# Fitting a minibinder to the sensor histidine kinase RcsC

This site on RcsC, a sensor histidine kinase from Nitrosocosmicus, poses a mixed chemical problem. Hydrophobic and aromatic side chains lie beside a loop with accessible backbone, and charges of both signs surround them. A binder has to cover the nonpolar surface while accommodating the polar groups next to it.

Target sequence: MKLLAIDDNIDITRLVAEYCKREKIDCKEINDGEKGLFEIQKRHYDLILLDVAMPFYTGFDILRQLKKQGVRHKRIVILTGYNLKIEGIADYMDVGVREILKKPIGFDRFDMVVKSYLTNEKRPIHQEHK

Starting minibinder, 83 residues: NDNLEGLGPEQLAFDLAAREYIARMREIGREGEFADMSDEELDEIKAVLEEIKKRSKLKLIRLLALWLIVYIKQVQRQKAAAQ

The predicted pose of the binder on its target:
Amino acid sequence: MKLLAIDDNIDITRLVAEYCKREKIDCKEINDGEKGLFEIQKRHYDLILLDVAMPFYTGFDILRQLKKQGVRHKRIVILTGYNLKIEGIADYMDVGVREILKKPIGFDRFDMVVKSYLTNEKRPIHQEHK
Amino acid sequence: NDNLEGLGPEQLAFDLAAREYIARMREIGREGEFADMSDEELDEIKAVLEEIKKRSKLKLIRLLALWLIVYIKQVQRQKAAAQ
């Protein structure tokens, strides 16, 4: 199982990597939006955790580029610090956006979401409300 | 390791206290109560969590301490952005 974490906040990618180490999940950390896009294009990941509020090249820039290139059927969970409704990501469902997690992310919620996507492939799209 | 077997008495006392503190802080986080605390209070909690991360022999406790530190930092960032 391979997980890609794309977030400019090193605390977040470190936290995800430490979680993955404990769970024996193969994890790649990317702290730059353009490098994140390149990595998504280069390799297959079973789950992608994508921050949208990155400087210079945002998570939405990544999603727009993936959509423009006709990329489909990824498994992407968005991480965001602000109120993003499912309607705000509707254009990217074909790319593979499945769910929105609002920061700050509690351990129990994170653990449940990651395990649900790594053990089940056919999940309906959810809007996370806290 | 995620158990208390083989710990000397000082380390055992530390890890029992750390486990209880982590449980209390997780409950505070679940109730949304960190947002009601001052940055000074949150900094004090983070300092305790940093000590737990450094000294605990329990791997899960160290991960949860790290998780709480990052969680609290995010709360503090959000509070600052709302001003």
């Amino acid at each position: 199982m391979k997980l890609l974490a794309i977030d400019d906040n090193i605390d977040i990618t470190r936290l995800v990597a430490e979680y993955c180490k404990r769970e024996k999940i193969d994890c790649k950390e990317i702290n730059d939006g353009e490098k994140g896009l390149f990595e998504i294009q280069k390799r297959h990941y079973d789950l992608i955790l994508l921050d949208v509020a990155m400087p210079f090249y945002t998570g939405f820039d990544i999603l727009r580029q993936l959509k423009k290139q006709g990329v489909r059927h990824k498994r992407i969970v968005i991480l965001t610090g602000y109120n993003l409704k499912i309607e705000g990501i509707a254009d990217y469902m074909d790319v593979g956006v499945r769910e929105i997690l609002k920061k700050p992310i509690g351990f129990d919620r994170f653990d449940m979401v990651v395990k649900s996507y790594l053990t089940n492939e056919k999940r309906p799209i959810h809007q996370e409300h806290k | 390791n995620d158990n208390l077997e083989g710990l000397g008495p000082e380390q055992l006392a530390f890890d029992l206290a750390a486990r209880e503190y982590i449980a209390r802080m997780r409950e505070i986080g679940r109730e949304g109560e960190f947002a009601d605390m001052s940055d000074e209070e949150l900094d004090e909690i983070k300092a305790v969590l940093e000590e737990i991360k450094k000294r605990s022999k329990l791997k899960l406790i160290r991960l949860l301490a790290l998780w709480l530190i990052v969680y609290i930092k995010q709360v503090q960032r959000q509070k600052a952005a709302a001003q």

The binder makes most of its contacts through helix 3. Each round applies a mutation to the parent, meaning the best design so far. All structures and binding outcomes here are computed, with no experimental measurements behind them.

## Round 1: Tyr71 to Glu

Binder Tyr71, on helix 3, lies against the target loop at Pro104, Ile105 and Gly106. With Glu here, predicted binding weakens relative to the parent.

Glu71 reaches only Pro104. Elsewhere, binder Leu63 loses target Tyr19, and binder Leu66 loses target Glu18. A charged, flexible chain probably covers this loop less well than a flat ring, and Tyr stays.

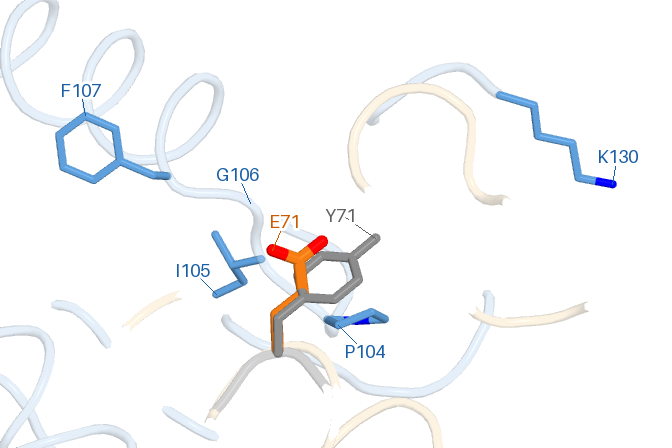
Tyr71 to Glu near target Pro104, Ile105, Gly106 and Phe107, with the old side chain gray, the new one orange and target residues blue. Dashes in these pictures mark polar contacts in a single prediction; the text follows the consensus of the predictions, so the two can differ.

## Round 2: Leu63 to Ser

Binder Leu63, on helix 3, nestles among target Glu18, Tyr19, Arg22 and Phe107. The computed result for Ser is far weaker binding.

Ser63 hydrogen-bonds to Glu18 and still touches Arg22, but leaves both aromatic rings. Binder Leu60 also loses Arg22, and binder Trp67 trades its hydrogen bond to the target Ile105 backbone for simple packing. The new polar contact apparently cannot repay the lost hydrophobic burial, so Leu remains.

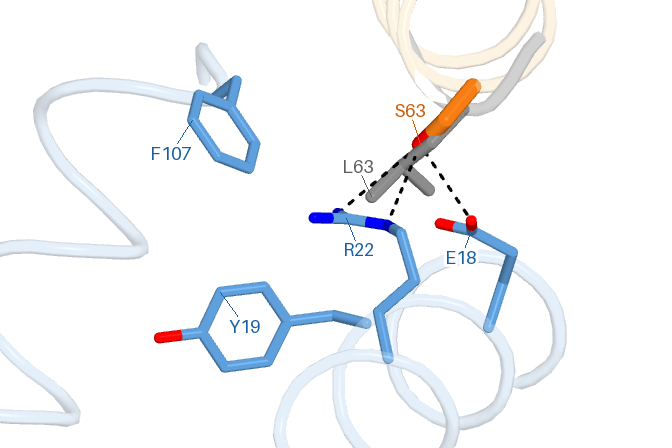
Leu63 to Ser among target Glu18, Tyr19, Arg22 and Phe107.

## Round 3: Lys59 to Ser

Binder Lys59, on helix 3, has no lasting contact with the target. Ser is a predicted improvement on the parent.

Ser59 forms a hydrogen bond with target Arg22. Its hydroxyl can accept such a bond, as a charged amine cannot, and removing positive charge near the arginine may also help. This design becomes the parent.

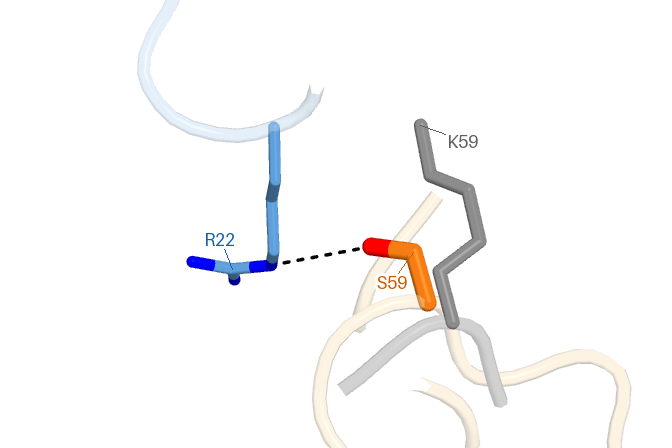
Lys59 to Ser beside target Arg22.

## Round 4: Tyr71 to Glu

In the parent carrying Ser59, binder Tyr71 still spans target Pro104, Ile105 and Gly106. Glu leaves the design a much weaker binder in the prediction.

Again only the Pro104 contact survives, suggesting that Ser59 does not compensate for uncovering the loop. The mutation is dropped.

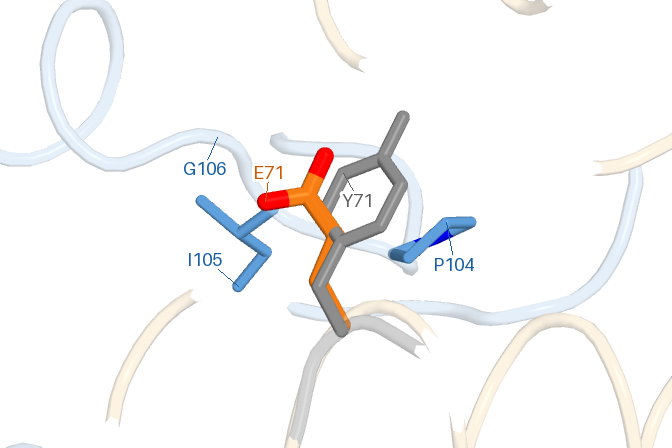
Tyr71 to Glu against target Pro104, Ile105 and Gly106.

## Round 5: Leu66 to Lys

Binder Leu66, on helix 3, rests on target Leu15 and Glu18. With Lys, predicted binding is essentially unchanged.

Lys66 lies along Glu18 and forms a salt bridge with it, but gives up Leu15. The gain and loss plausibly cancel, and the parent keeps Leu.

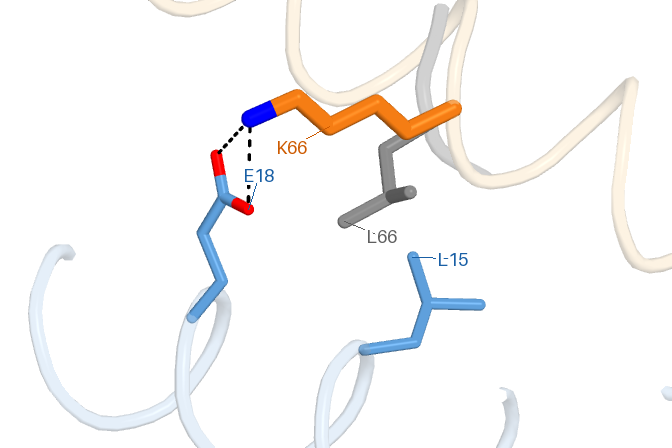
Leu66 to Lys next to target Leu15 and Glu18.

## Round 6: Leu60 to Ile

Binder Leu60, on helix 3, leans against target Arg22. Computed binding for Ile is about the same as the parent's.

Ile60 makes the same contact, so the branching of this hydrophobic side chain seems to matter little. Leu is retained.

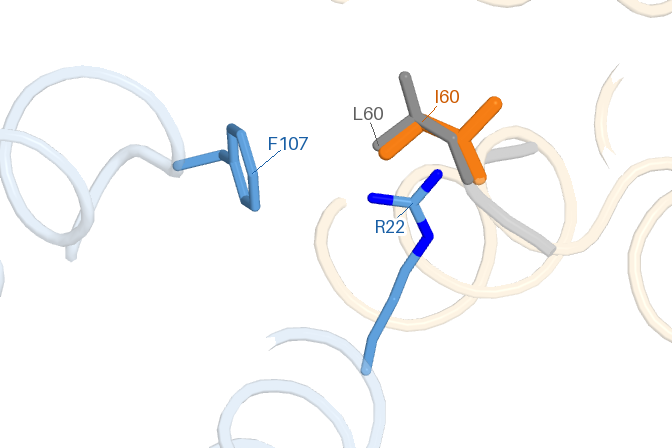
Leu60 to Ile near target Arg22 and Phe107.

## Round 7: Val70 to Tyr

Binder Val70, on helix 3, sits against target Asp11 and Leu15. Tyr is predicted to be a large regression from the parent.

Tyr70 keeps Leu15 but touches target Ile12 in place of Asp11. A space that suits compact valine is probably too tight for a phenol ring, although the contacts alone do not explain so large a loss. Val stays.

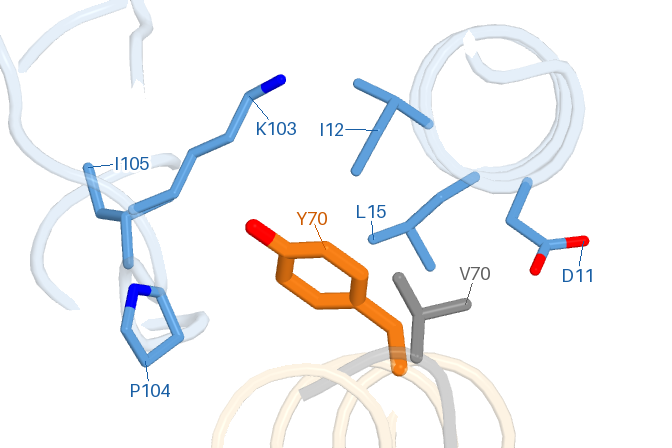
Val70 to Tyr with target Asp11, Ile12, Leu15 and the loop around Pro104.

## Round 8: Arg26 to Lys

Binder Arg26, on helix 1, forms a salt bridge with target Asp108. Lys makes the design a stronger predicted binder.

Lys26 forms the same bridge, so the contacts do not account for the gain. The shorter side chain may simply suit the spacing better. Lys26 joins Ser59 in the new parent.

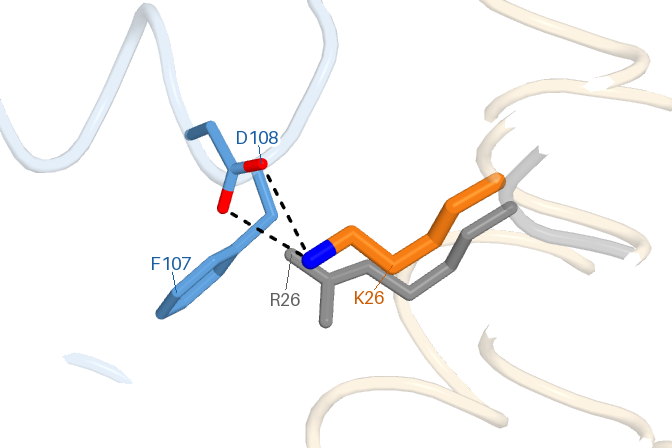
Arg26 to Lys near target Phe107 and Asp108.

## Round 9: Tyr71 to Glu

With Lys26 and Ser59 in place, binder Tyr71 continues to cover target Pro104, Ile105 and Gly106. Modelled binding with Glu is greatly weakened relative to the parent.

This time Glu71 touches both Pro104 and Ile105, yet misses Gly106. Merely reaching the loop seems insufficient, perhaps because a carboxylate sheds water there without gaining a charged partner. The parent stands.

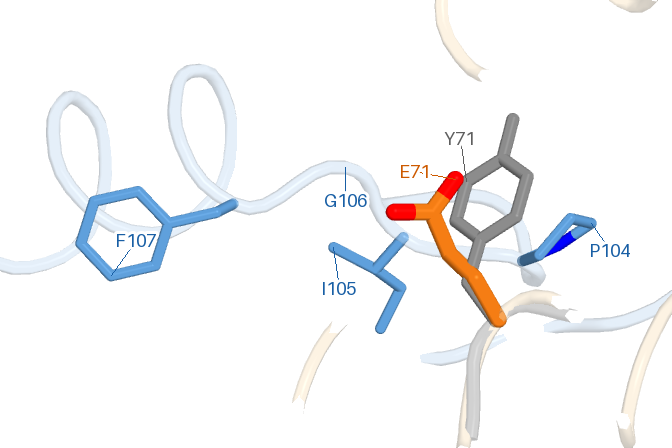
Tyr71 to Glu alongside target Pro104 through Phe107.

## Round 10: Leu60 to Glu

In this parent, binder Leu60 touches target Phe107 as well as Arg22. The computation for Glu gives weaker binding.

Glu60 stays against Arg22 without forming a salt bridge, and it loses Phe107. Binder Leu63 picks up contact with Arg22. Nonpolar contact seems more useful here than a nearby opposite charge, and Leu is kept.

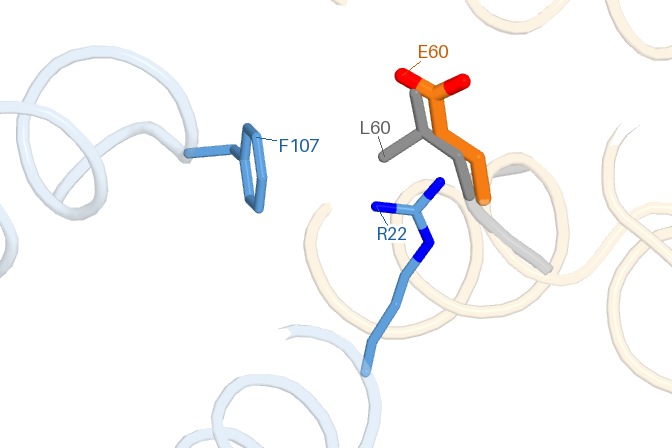
Leu60 to Glu beside target Arg22 and Phe107.

## Round 11: Gln74 to Thr

Binder Gln74, on helix 3, meets target Pro104 in this parent. Thr brings no appreciable predicted change.

Thr74 touches target Lys103 as well as Pro104, and binder Arg30 regains the salt bridge to target Asp108 that it had in the starting design. These additions may be too exposed to water to contribute much. The mutation is not carried forward.

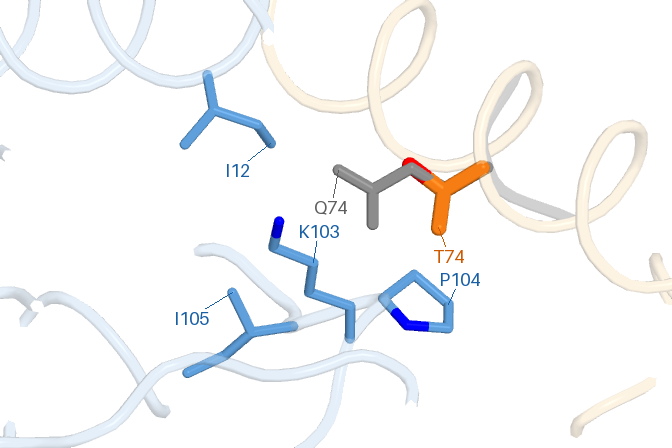
Gln74 to Thr near target Ile12, Lys103, Pro104 and Ile105.

## Round 12: Leu66 to Lys

Binder Leu66 still contacts target Leu15 and Glu18, now in a parent carrying Lys26. Lys at position 66 is expected to leave an about equally good binder.

Lys66 again exchanges Leu15 for a salt bridge with Glu18, while binder Leu63 slips off target Tyr19. The trade appears balanced in this parent too, and Leu66 remains.

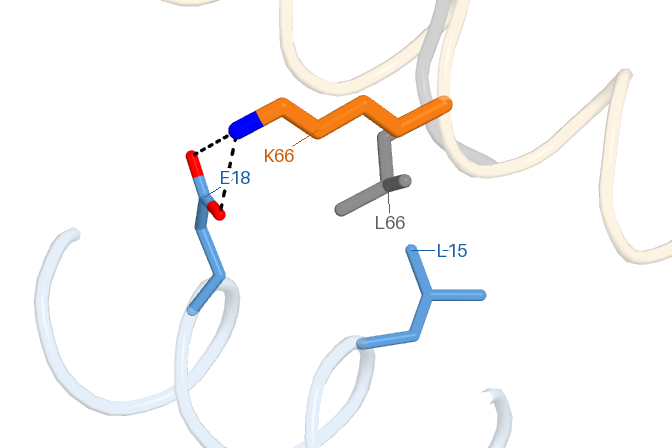
Leu66 to Lys facing target Leu15 and Glu18.

## Round 13: Arg55 to Glu

Binder Arg55, on helix 2, makes no persistent contact with the target. Reversing its charge with Glu leaves predicted binding roughly unchanged.

Glu55 finds no target partner either, which likely explains the indifference. Arg stays.

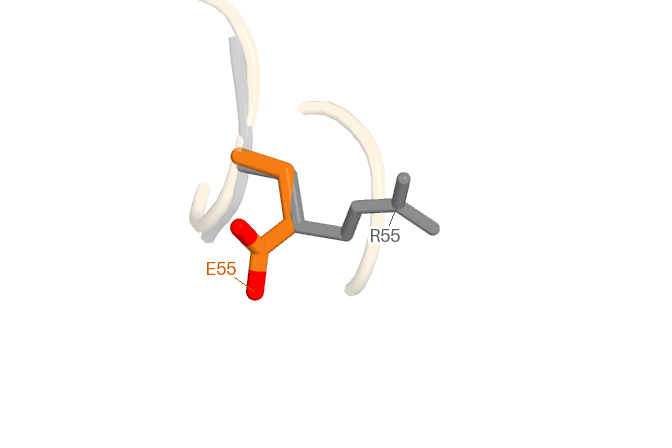
Arg55 to Glu, with no target residue close enough to be drawn.

## Round 14: Leu66 to Arg

Binder Leu66, lying against target Leu15 and Glu18, now becomes Arg. Computed binding is practically unaltered.

Arg66 keeps Leu15 and forms a salt bridge with Glu18, but also approaches the positive charge of target Arg14. That repulsion may offset the attraction, and the parent is retained.

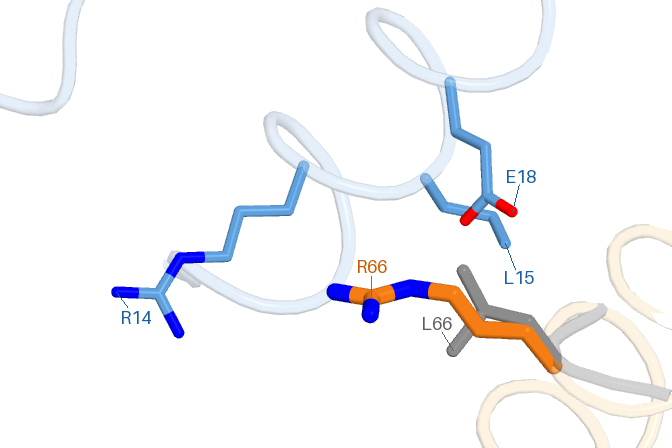
Leu66 to Arg among target Arg14, Leu15 and Glu18.

## Round 15: Trp67 to Tyr

Binder Trp67, on helix 3, is surrounded by target Leu15, Tyr19, Gly106, Phe107 and Phe110, and hydrogen-bonds to the backbone of target Ile105. Tyr is modelled as a large step back from the parent.

Tyr67 touches Leu15, Ile105, Gly106 and Phe107 and hydrogen-bonds to the Ile105 and Gly106 backbone, but no longer reaches Tyr19 or Phe110. Binder Tyr71 loses target Gly106, while binder Gln74 gains target Lys103. The larger indole probably fills this aromatic pocket in a way that extra hydrogen bonding cannot replace. Trp is kept.

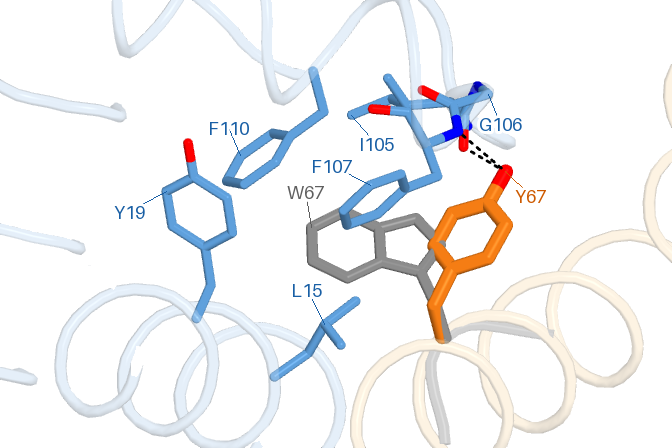
Trp67 to Tyr amid target Leu15, Tyr19, Ile105, Gly106, Phe107 and Phe110.

## Round 16: Tyr71 to Phe

Binder Tyr71 covers target Pro104, Ile105 and Gly106, and Phe removes only its hydroxyl. The result is predicted to bind about equally well.

Phe71 preserves those contacts, which suggests that the ring does the work. The parent keeps Tyr.

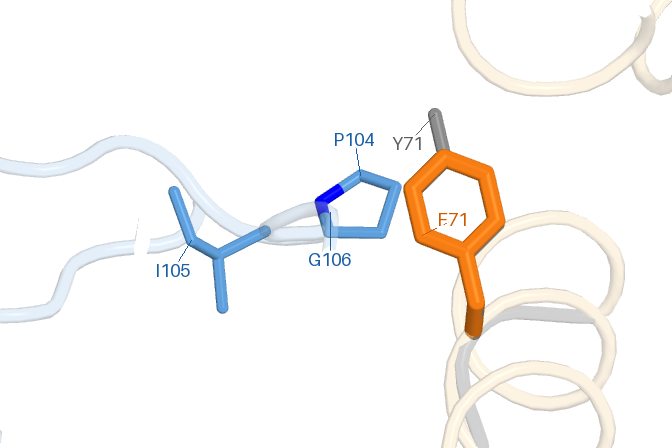
Tyr71 to Phe against target Pro104, Ile105 and Gly106.

## The resulting design

The best design overall carries Lys59 to Ser and Arg26 to Lys. It is predicted to bind far better than the starting design, and its interface is modelled with confidence.

Final sequence: NDNLEGLGPEQLAFDLAAREYIARMKEIGREGEFADMSDEELDEIKAVLEEIKKRSKLSLIRLLALWLIVYIKQVQRQKAAAQ

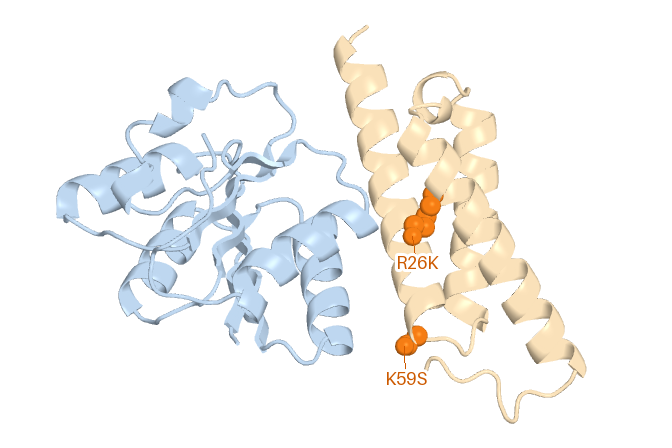
The final complex, with the target pale blue, the binder pale orange and the mutated side chains Lys26 and Ser59 as orange spheres.

## What this target wants from a binder

The predictions favor a closely fitted hydrophobic face on binder helix 3. It needs Trp at position 67 for the target's aromatic pocket, Leu at 63 against target Tyr19 and Phe107, and a compact residue such as Val at 70. Position 71 takes an aromatic ring, Tyr or Phe, over the target loop from Pro104 to Gly106, and position 60 takes Leu or Ile.

Around that face, the predictions favor binder Ser59 paired with target Arg22 and binder Lys26 with target Asp108. There is latitude at binder position 66, which accepts Leu, Lys or Arg, at 74, which accepts Gln or Thr, and at 55, which accepts Arg or Glu.

The predictions argue against Glu at binder positions 60 and 71, a small polar residue at 63, a smaller ring at 67 and a bulky one at 70. Within this hydrophobic face, a new hydrogen bond is not expected to make up for lost nonpolar fit.